Side-chain substitutions in a nanobody against a Tsi6 domain-containing protein

The site on this target, a Tsi6 domain-containing protein from Gammaproteobacteria, is a mostly helical surface where acidic and basic side chains lie among a few nonpolar ones. A binder has to cover the greasy parts without stranding charged groups that would otherwise sit in water. The binder here is a nanobody (VHH) of 115 residues. All structures and effects below come from computational prediction, and none has been confirmed by experiment.

Target sequence: MDYRMLAECSDTAIKKIFQQINDEGSSEVLESIKQQMIFIRDNALEGKNPALALEAGRQFTYGILASREFASPKELELKEYIDKVSRVLDDD

Starting nanobody: EVQLVESGGGLVQAGESLRLSCAASGSISDYLTVGWYRQPPGKQREGVAAITFLDLTKYAESVKGRFAISKANAKNTVYLQMNSLRPEDTAVYYCKVLYRGKEYWGQGTQVTVSS

Co-folded model of the target and the binder:
């Protein structure tokens, strides 16, 4: 796992989420995705696999949330940044 | 391999300031996190401040508002500005980096704060 790249792309996603909130307002979905991106970034900055740092029985939900809830052009642009985090996180 | 050299320690009076430096042998822009730790006399080593390659900073509660961490990538150096020093800040201060999943430590520099 490329921890530097994971930290970079998750931090970028966080910044884009802040921009989305400023542009179109906040939601429970955006707050949940933001907190998950922060968790991923902070674990990556410590050289830890974020998927292994989750409590037992938990899994990330941000991908499902974005896929189901994002529809506007700005939201779909944000989804591209979130999808990059998934590609890096899932990369063996 | 990473080599770290701390400098800037010394003996000062309470209320004074010191600036510690940590010079790295490699490019500090490649490190995930660079941090300062300290070991007070007779106590375990404790975290003081850290800065990441994303410029995110973290401070121990006991030093918030008094200490500031910064870096100069062009000089491969990380700084700890220590203001309003107190006798309880007396310790050996160590620089640490996290690079490719490994921790690297400097030799330490003594800071002594007298009443």
């Amino acid at each position: 796992m490329d921890y530097r790249m994971l930290a970079e792309c998750s931090d970028t996603a966080i910044k884009k989420i802040f921009q989305q909130i400023n542009d179109e307002g906040s939601s429970e979905v955006l707050e949940s995705i933001k907190q998950q991106m922060i968790f991923i970034r902070d674990n990556a900055l410590e050289g830890k696999n974020p998927a292994l740092a989750l409590e037992a029985g938990r899994q990330f939900t941000y991908g499902i949330l974005a896929s189901r809830e994002f529809a506007s052009p700005k939201e779909l642009e944000l989804k591209e940044y979130i999808d990059k985090v998934s590609r890096v996180l899932d990369d063996d | 391999e990473v080599q770290l050299v701390e400098s800037g320690g010394g003996l000062v009076q309470a209320g004074e300031s010191l600036r510690l430096s940590c010079a790295a042998s490699g490019s500090i822009s490649d490190y995930l996190t660079v941090g300062w730790y300290r070991q007070p006399p007779g106590k375990q080593r404790e975290g003081v401040a850290a800065i990441t390659f994303l410029d995110l900073t973290k401070y121990a509660e006991s030093v918030k508002g008094r200490f500031a961490i910064s870096k100069a990538n062009a000089k491969n150096t990380v700084y700890l500005q220590m203001n309003s020093l107190r006798p309880e800040d007396t310790a050996v201060y160590y620089c640490k980096v996290l690079y490719r999943g490994k921790e690297y430590w400097g030799q330490g520099t003594q800071v002594t704060v007298s009443s």

Residues are numbered sequentially along each chain, not by an antibody scheme. The site comprises the target's Tyr3, Arg4, Ala7, Glu8, Asp11, Arg41, Ala44, Leu45 and Glu46, all in helices, and Gly47 in a loop. Every substitution is made in the nanobody, and each trial is built on and compared with the current lead, which at first is the starting design.

Trial 1 changes Leu32 to Val in CDR1, where the leucine rests against the target's Tyr3 and Arg4. The substitution is predicted to weaken affinity, and the lead stays as it is. The variant cannot be placed on the target with confidence. Valine is one carbon shorter and branches next to the backbone, so it may fall short of the surface that leucine covers.

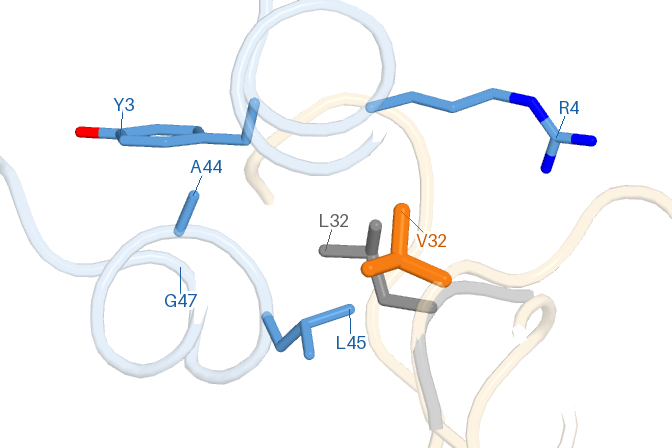
Leu32 to Val near the target's Tyr3, Arg4 and Leu45, with the old side chain in gray, the new one in orange and target residues in blue. Each close-up shows one of several predicted models, with close polar atoms joined by dashes; some don't hold up in repeat predictions, and the text doesn't count them.

Trial 2 changes Thr52 to Ile in CDR2. The threonine lies against the target's Leu45. In the model the binder ends up binding worse, and the substitution is dropped. No reliable pose emerges. Isoleucine might seem a natural partner for a leucine, but it is larger than threonine and lacks the hydroxyl, and either difference could be the trouble.

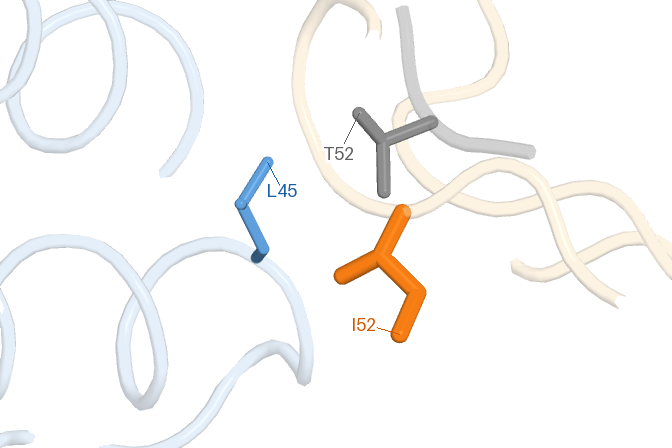
Thr52 to Ile beside the target's Leu45, with the variant laid onto the earlier design's pose.

Trial 3 changes Leu98 to Val in CDR3, at a position that touches the target's Glu46. With valine, the binder is expected to bind more tightly, and this variant becomes the current lead. Val98 keeps the contact with Glu46, and the nanobody's Lys96 now forms a salt bridge with that same glutamate. The shorter side chain probably leaves room for the two opposite charges to meet.

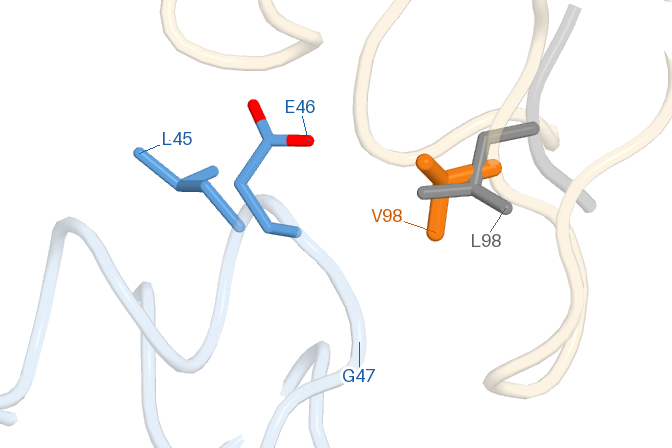
Leu98 to Val, shown with the target's Leu45, Glu46 and Gly47.

Trial 4 turns to CDR2 with Leu54 to Tyr. In the current lead this leucine sits against the target's Asp11. The change hurts predicted binding badly and is not kept. The model finds no convincing arrangement of the complex. Tyrosine could in principle donate a hydrogen bond to an aspartate, but its long, rigid ring may not fit the space that leucine occupies.

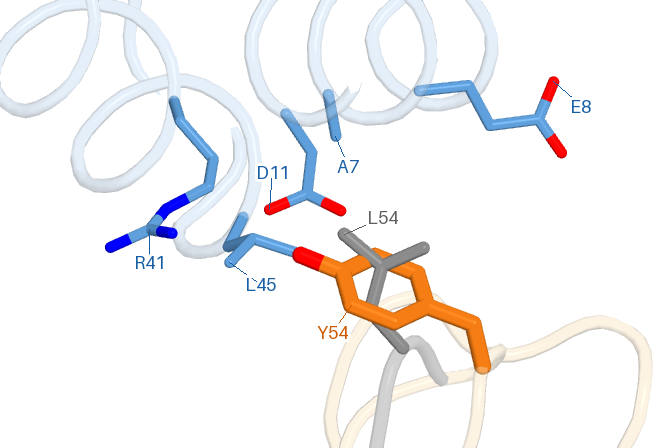
Leu54 to Tyr among the target's Ala7, Glu8, Asp11, Arg41 and Leu45.

Trial 5 changes Glu103 to Ser in CDR3. The glutamate lies near the target's Glu46, which is also negatively charged. The substitution improves predicted affinity and joins Val98 in the lead. Ser103 makes no lasting contact with the target, so the gain likely comes from removing repulsion. A residue can matter through its charge even when it does no packing.

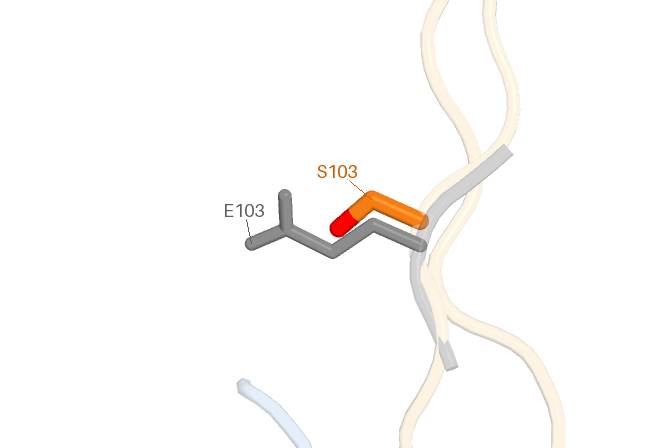
Glu103 to Ser, with no target residue close enough to be drawn.

Trial 6 changes Leu32 to Phe. In the current lead, this CDR1 leucine contacts the target's Leu45 as well as Tyr3 and Arg4. The modelled binder ends up binding far worse, so leucine stays. The phenylalanine variant has no dependable pose. With both a smaller and a larger nonpolar residue faring worse, the position appears to need a particular shape in addition to hydrophobicity.

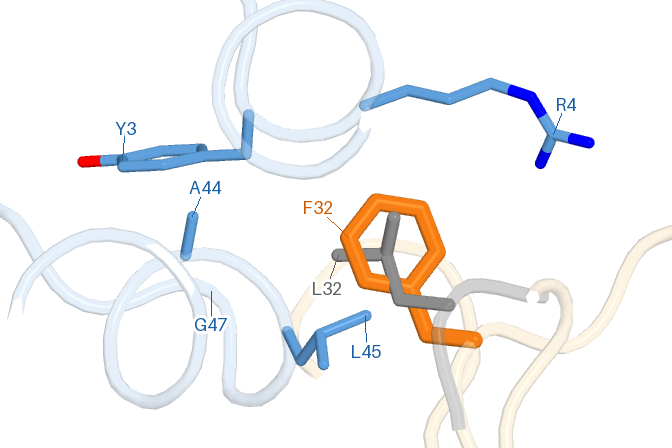
Leu32 to Phe, shown with the target's Tyr3, Arg4, Ala44, Leu45 and Gly47.

Trial 7 changes Leu56 to Asn in CDR2, where the leucine leans on the target's Arg41. With asparagine, the binder is expected to bind much less tightly, and the lead is unchanged. Its position on the target becomes uncertain. Arginine has a hydrocarbon stem and a flat end group, both of which can pack against nonpolar side chains, and a small polar amide is probably a poor replacement for leucine in that role.

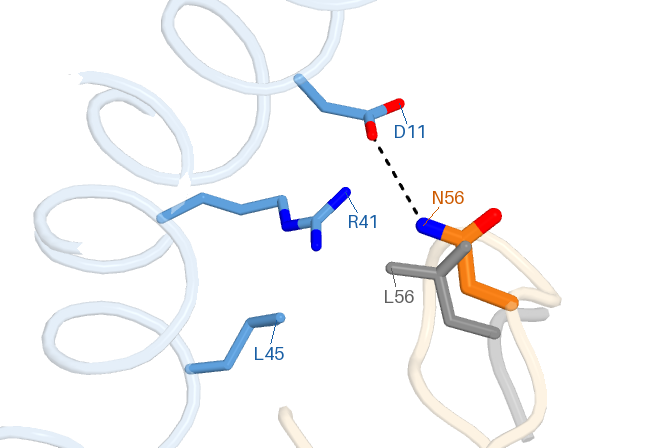
Leu56 to Asn near the target's Asp11, Arg41 and Leu45.

Trial 8 changes the neighbouring Thr57 to Ile, at a CDR2 position with no consistent target contact. This helps binding in the prediction, and Ile57 is carried forward. The isoleucine makes no consistent contact either, so the contacts do not explain the gain. An indirect effect on the shape of CDR2 is possible.

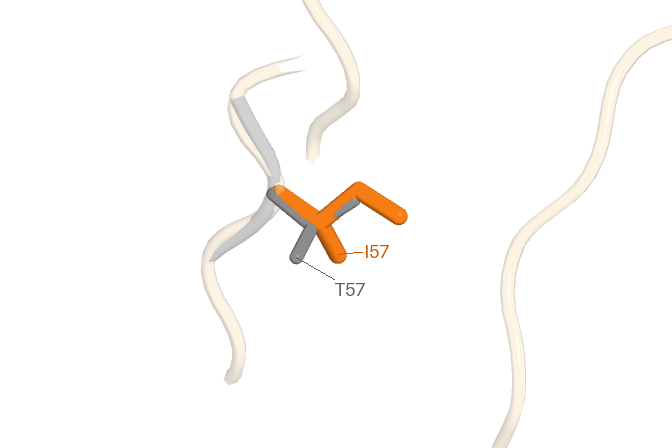
Thr57 to Ile, with no target residue near enough to appear.

Trial 9 combines Leu54 to Tyr in CDR2 with Val98 to Thr and Gly101 to Pro in CDR3. In the current lead, Leu54 meets the target's Ala7, Asp11 and Leu45, Val98 lies against Glu46, and Gly101 only grazes Tyr3 and Gly47. Together the substitutions weaken predicted affinity sharply, and the set is discarded. No trustworthy pose is found. Tyr54 was very damaging alone in trial 4 and could account for the loss, so this result says little about the other two substitutions.

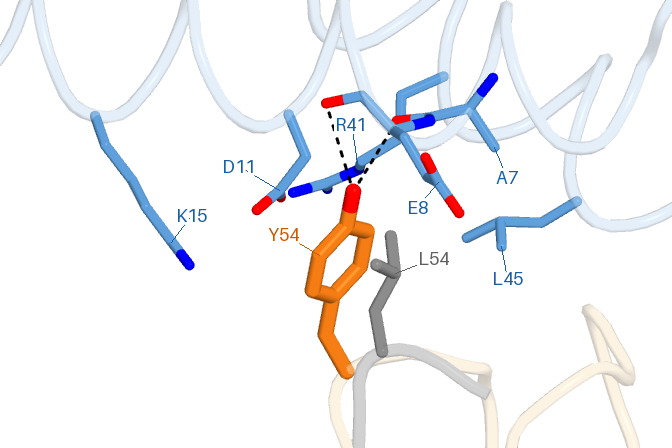
Leu54 to Tyr, one of this trial's substitutions, with the target's Ala7, Glu8, Asp11, Lys15, Arg41 and Leu45.

Trial 10 changes Phe53 to Asn in CDR2. The phenyl ring spreads across the target's Arg4, Ala7, Glu8 and Leu45. The binder is computed to bind far worse, and Phe53 is retained. The variant does not settle into a clear binding mode. The ring seems to cover a nonpolar patch formed by the alanine, the leucine and the stems of the charged residues, which a short polar side chain cannot do.

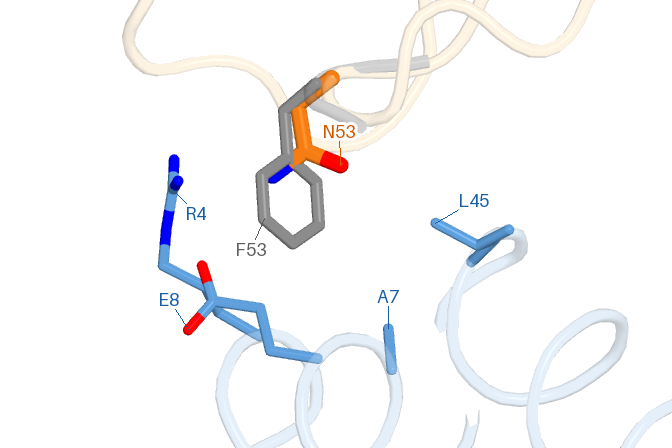
Phe53 to Asn, facing the target's Arg4, Ala7, Glu8 and Leu45.

Trial 11 changes Thr33 to Ile in CDR1, where the threonine hydrogen bonds to the backbone of the target's Leu45. With isoleucine, the binder is expected to bind far less tightly, so the lead stands. Ile33 only brushes Leu45 and Glu46, and the hydrogen bond is gone. Isoleucine branches as threonine does but has no hydroxyl, and the loss of that polar anchor likely contributes to the drop.

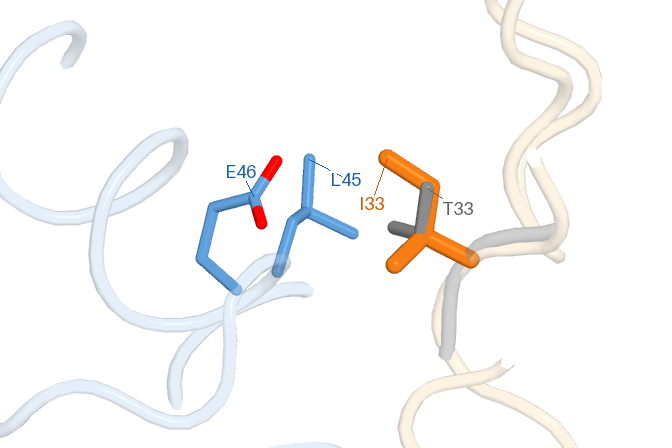
Thr33 to Ile beside the target's Leu45 and Glu46.

Trial 12 revisits Leu32 to Val, now in a lead that carries Ile57, Val98 and Ser103 and whose Leu32 touches the target's Tyr3, Arg4 and Leu45. The substitution hurts predicted binding severely and is set aside. As in trial 1, the complex cannot be modelled with confidence. The gains made elsewhere apparently do not make up for a shorter side chain here.

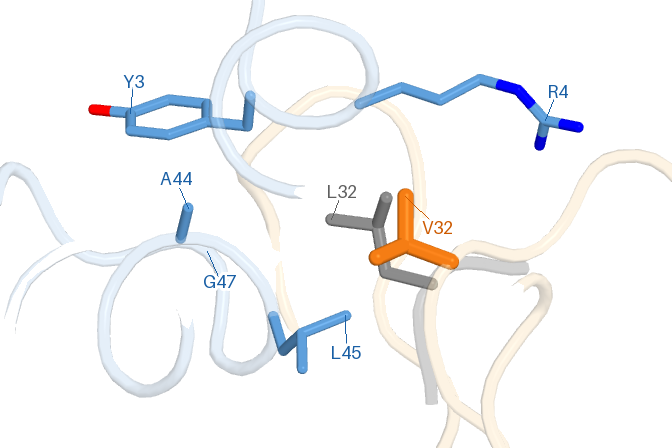
Leu32 to Val in the current lead, with the target's Tyr3, Arg4, Ala44, Leu45 and Gly47.

Trial 13 changes Thr33 to Ser, again at the residue that bonds to the backbone of the target's Leu45. Predicted affinity weakens, and threonine is kept. Ser33 makes only glancing contact with Leu45 and does not hold the hydrogen bond, despite having a hydroxyl. Taken with the isoleucine result, this suggests that the position needs both of threonine's features: the hydroxyl to make the bond and the methyl group to keep it pointing the right way.

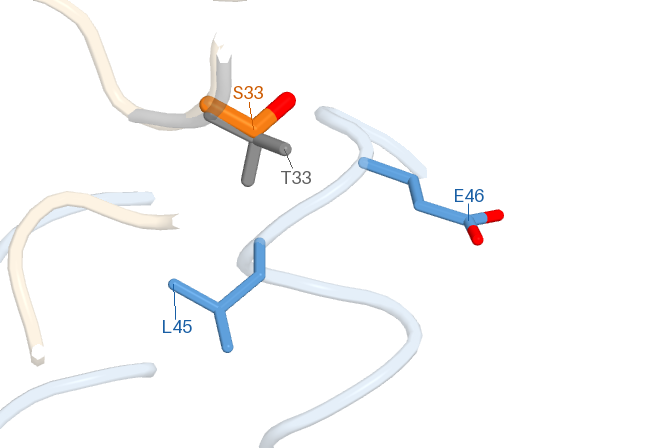
Thr33 to Ser, shown with the target's Leu45 and Glu46.

Trial 14 rewrites a stretch of CDR3 with Tyr99 to Arg, Arg100 to Gly and Gly101 to Pro. Beforehand, Tyr99 has no persistent target contact, Arg100 skims the target's Tyr3, and Gly101 skims Tyr3 and Gly47. The binder ends up binding better in the model, and all three substitutions enter the lead. Pro101 now packs against Tyr3, Gly100 lightly touches Tyr3 and Gly47, and Arg99 forms no steady contact. Proline rings often sit well on aromatic rings, and an adjacent glycine may let the loop bend to suit. No substitution is tested alone, however, so the credit belongs to the group.

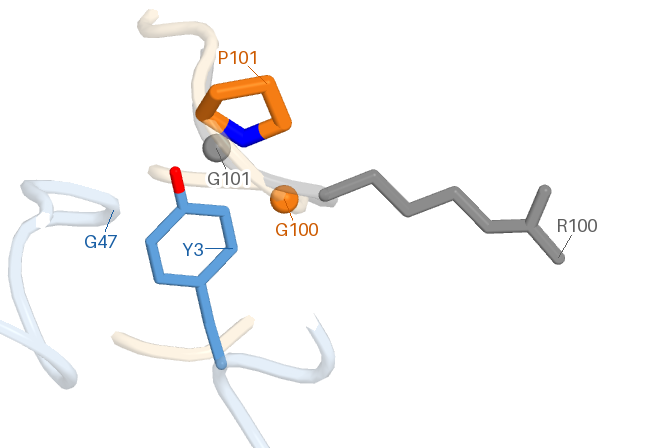
Gly101 to Pro and Arg100 to Gly near the target's Tyr3 and Gly47.

Trial 15 changes Leu32 to Glu, replacing the CDR1 side chain that lies on the target's Tyr3, Arg4 and Leu45. With glutamate, the binder is expected to bind less tightly, and the substitution is not adopted. Glu32 forms a salt bridge with Arg4 and still packs against Arg4 and Leu45, but it loses Tyr3. The new ion pair probably does not repay the lost packing and the cost of drawing a charge out of water.

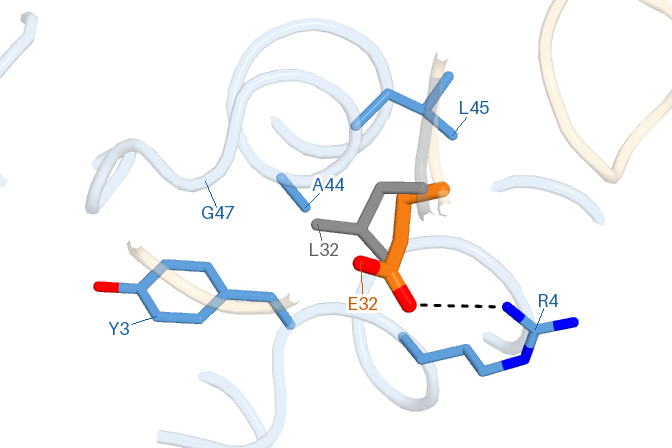
Leu32 to Glu, with the target's Tyr3, Arg4, Ala44, Leu45 and Gly47.

Trial 16 changes Phe53 to Gln, at the CDR2 ring that covers the target's Arg4, Ala7, Glu8 and Leu45. The change does great harm to predicted binding, and the lead keeps phenylalanine. Gln53 hydrogen bonds to both the backbone and the side chain of Arg4 and stays against Arg4 and Leu45, but it gives up Ala7 and Glu8. As with asparagine, an amide seems unable to replace the broad nonpolar face, even when it finds hydrogen bond partners.

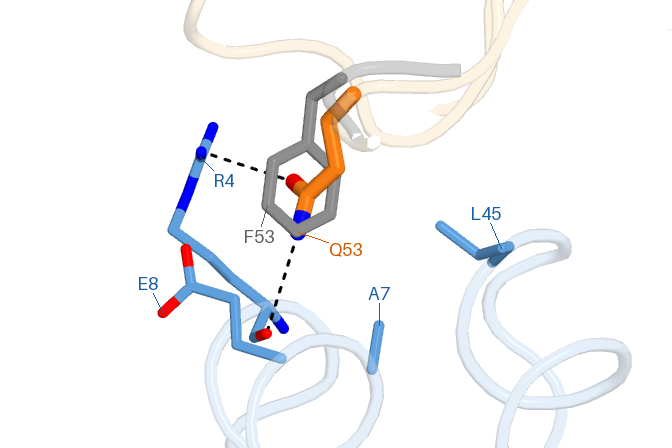
Phe53 to Gln among the target's Arg4, Ala7, Glu8 and Leu45.

The best design overall is the lead from trial 14, which carries Thr57 to Ile, Leu98 to Val, Tyr99 to Arg, Arg100 to Gly, Gly101 to Pro and Glu103 to Ser. It is predicted to bind far better than the starting nanobody, and its interface is modelled with confidence.

Final nanobody: EVQLVESGGGLVQAGESLRLSCAASGSISDYLTVGWYRQPPGKQREGVAAITFLDLIKYAESVKGRFAISKANAKNTVYLQMNSLRPEDTAVYYCKVVRGPKSYWGQGTQVTVSS

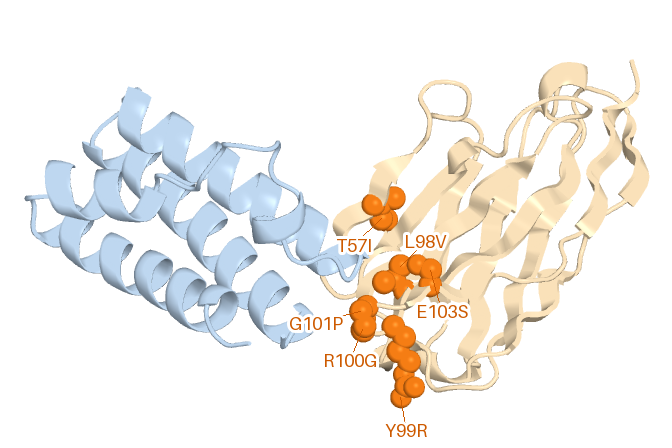
The whole final complex, with the target in pale blue, the nanobody in pale orange and the side chains that differ from the start as orange spheres.

The predictions favor a binder that fits closely around the target's Leu45 and the neighbouring helical surface. The nanobody's Phe53 supplies a broad nonpolar face over Arg4, Ala7, Glu8 and Leu45, and Leu32 supplies a medium-sized aliphatic side chain against Tyr3, Arg4 and Leu45. Leucines at binder positions 54 and 56 meet the target's Arg41, with Leu54 also reaching Ala7 and Asp11. Threonine is preferred at 33, where it bonds to the backbone of Leu45, and at 52, where it packs against that residue. The backbone of the nanobody's Ser29 adds a hydrogen bond to Arg4, though this position is untested.

In CDR3, the predictions favor making the most of the target's Glu46, with Lys96 to pair with it, a compact valine at 98 and a neutral residue at 103. They also favor Arg99, Gly100 and Pro101 as a set, with the proline on the target's Tyr3, and Ile57 in CDR2 for reasons the contacts do not reveal. They argue against a negative charge near Glu46, aromatic rings at binder positions 32 and 54, a shorter side chain at 32, and isoleucine or serine in place of Thr33. They also argue against trading the nonpolar packing at 32, 53 or 56 for polar groups, even where a new salt bridge or hydrogen bond forms.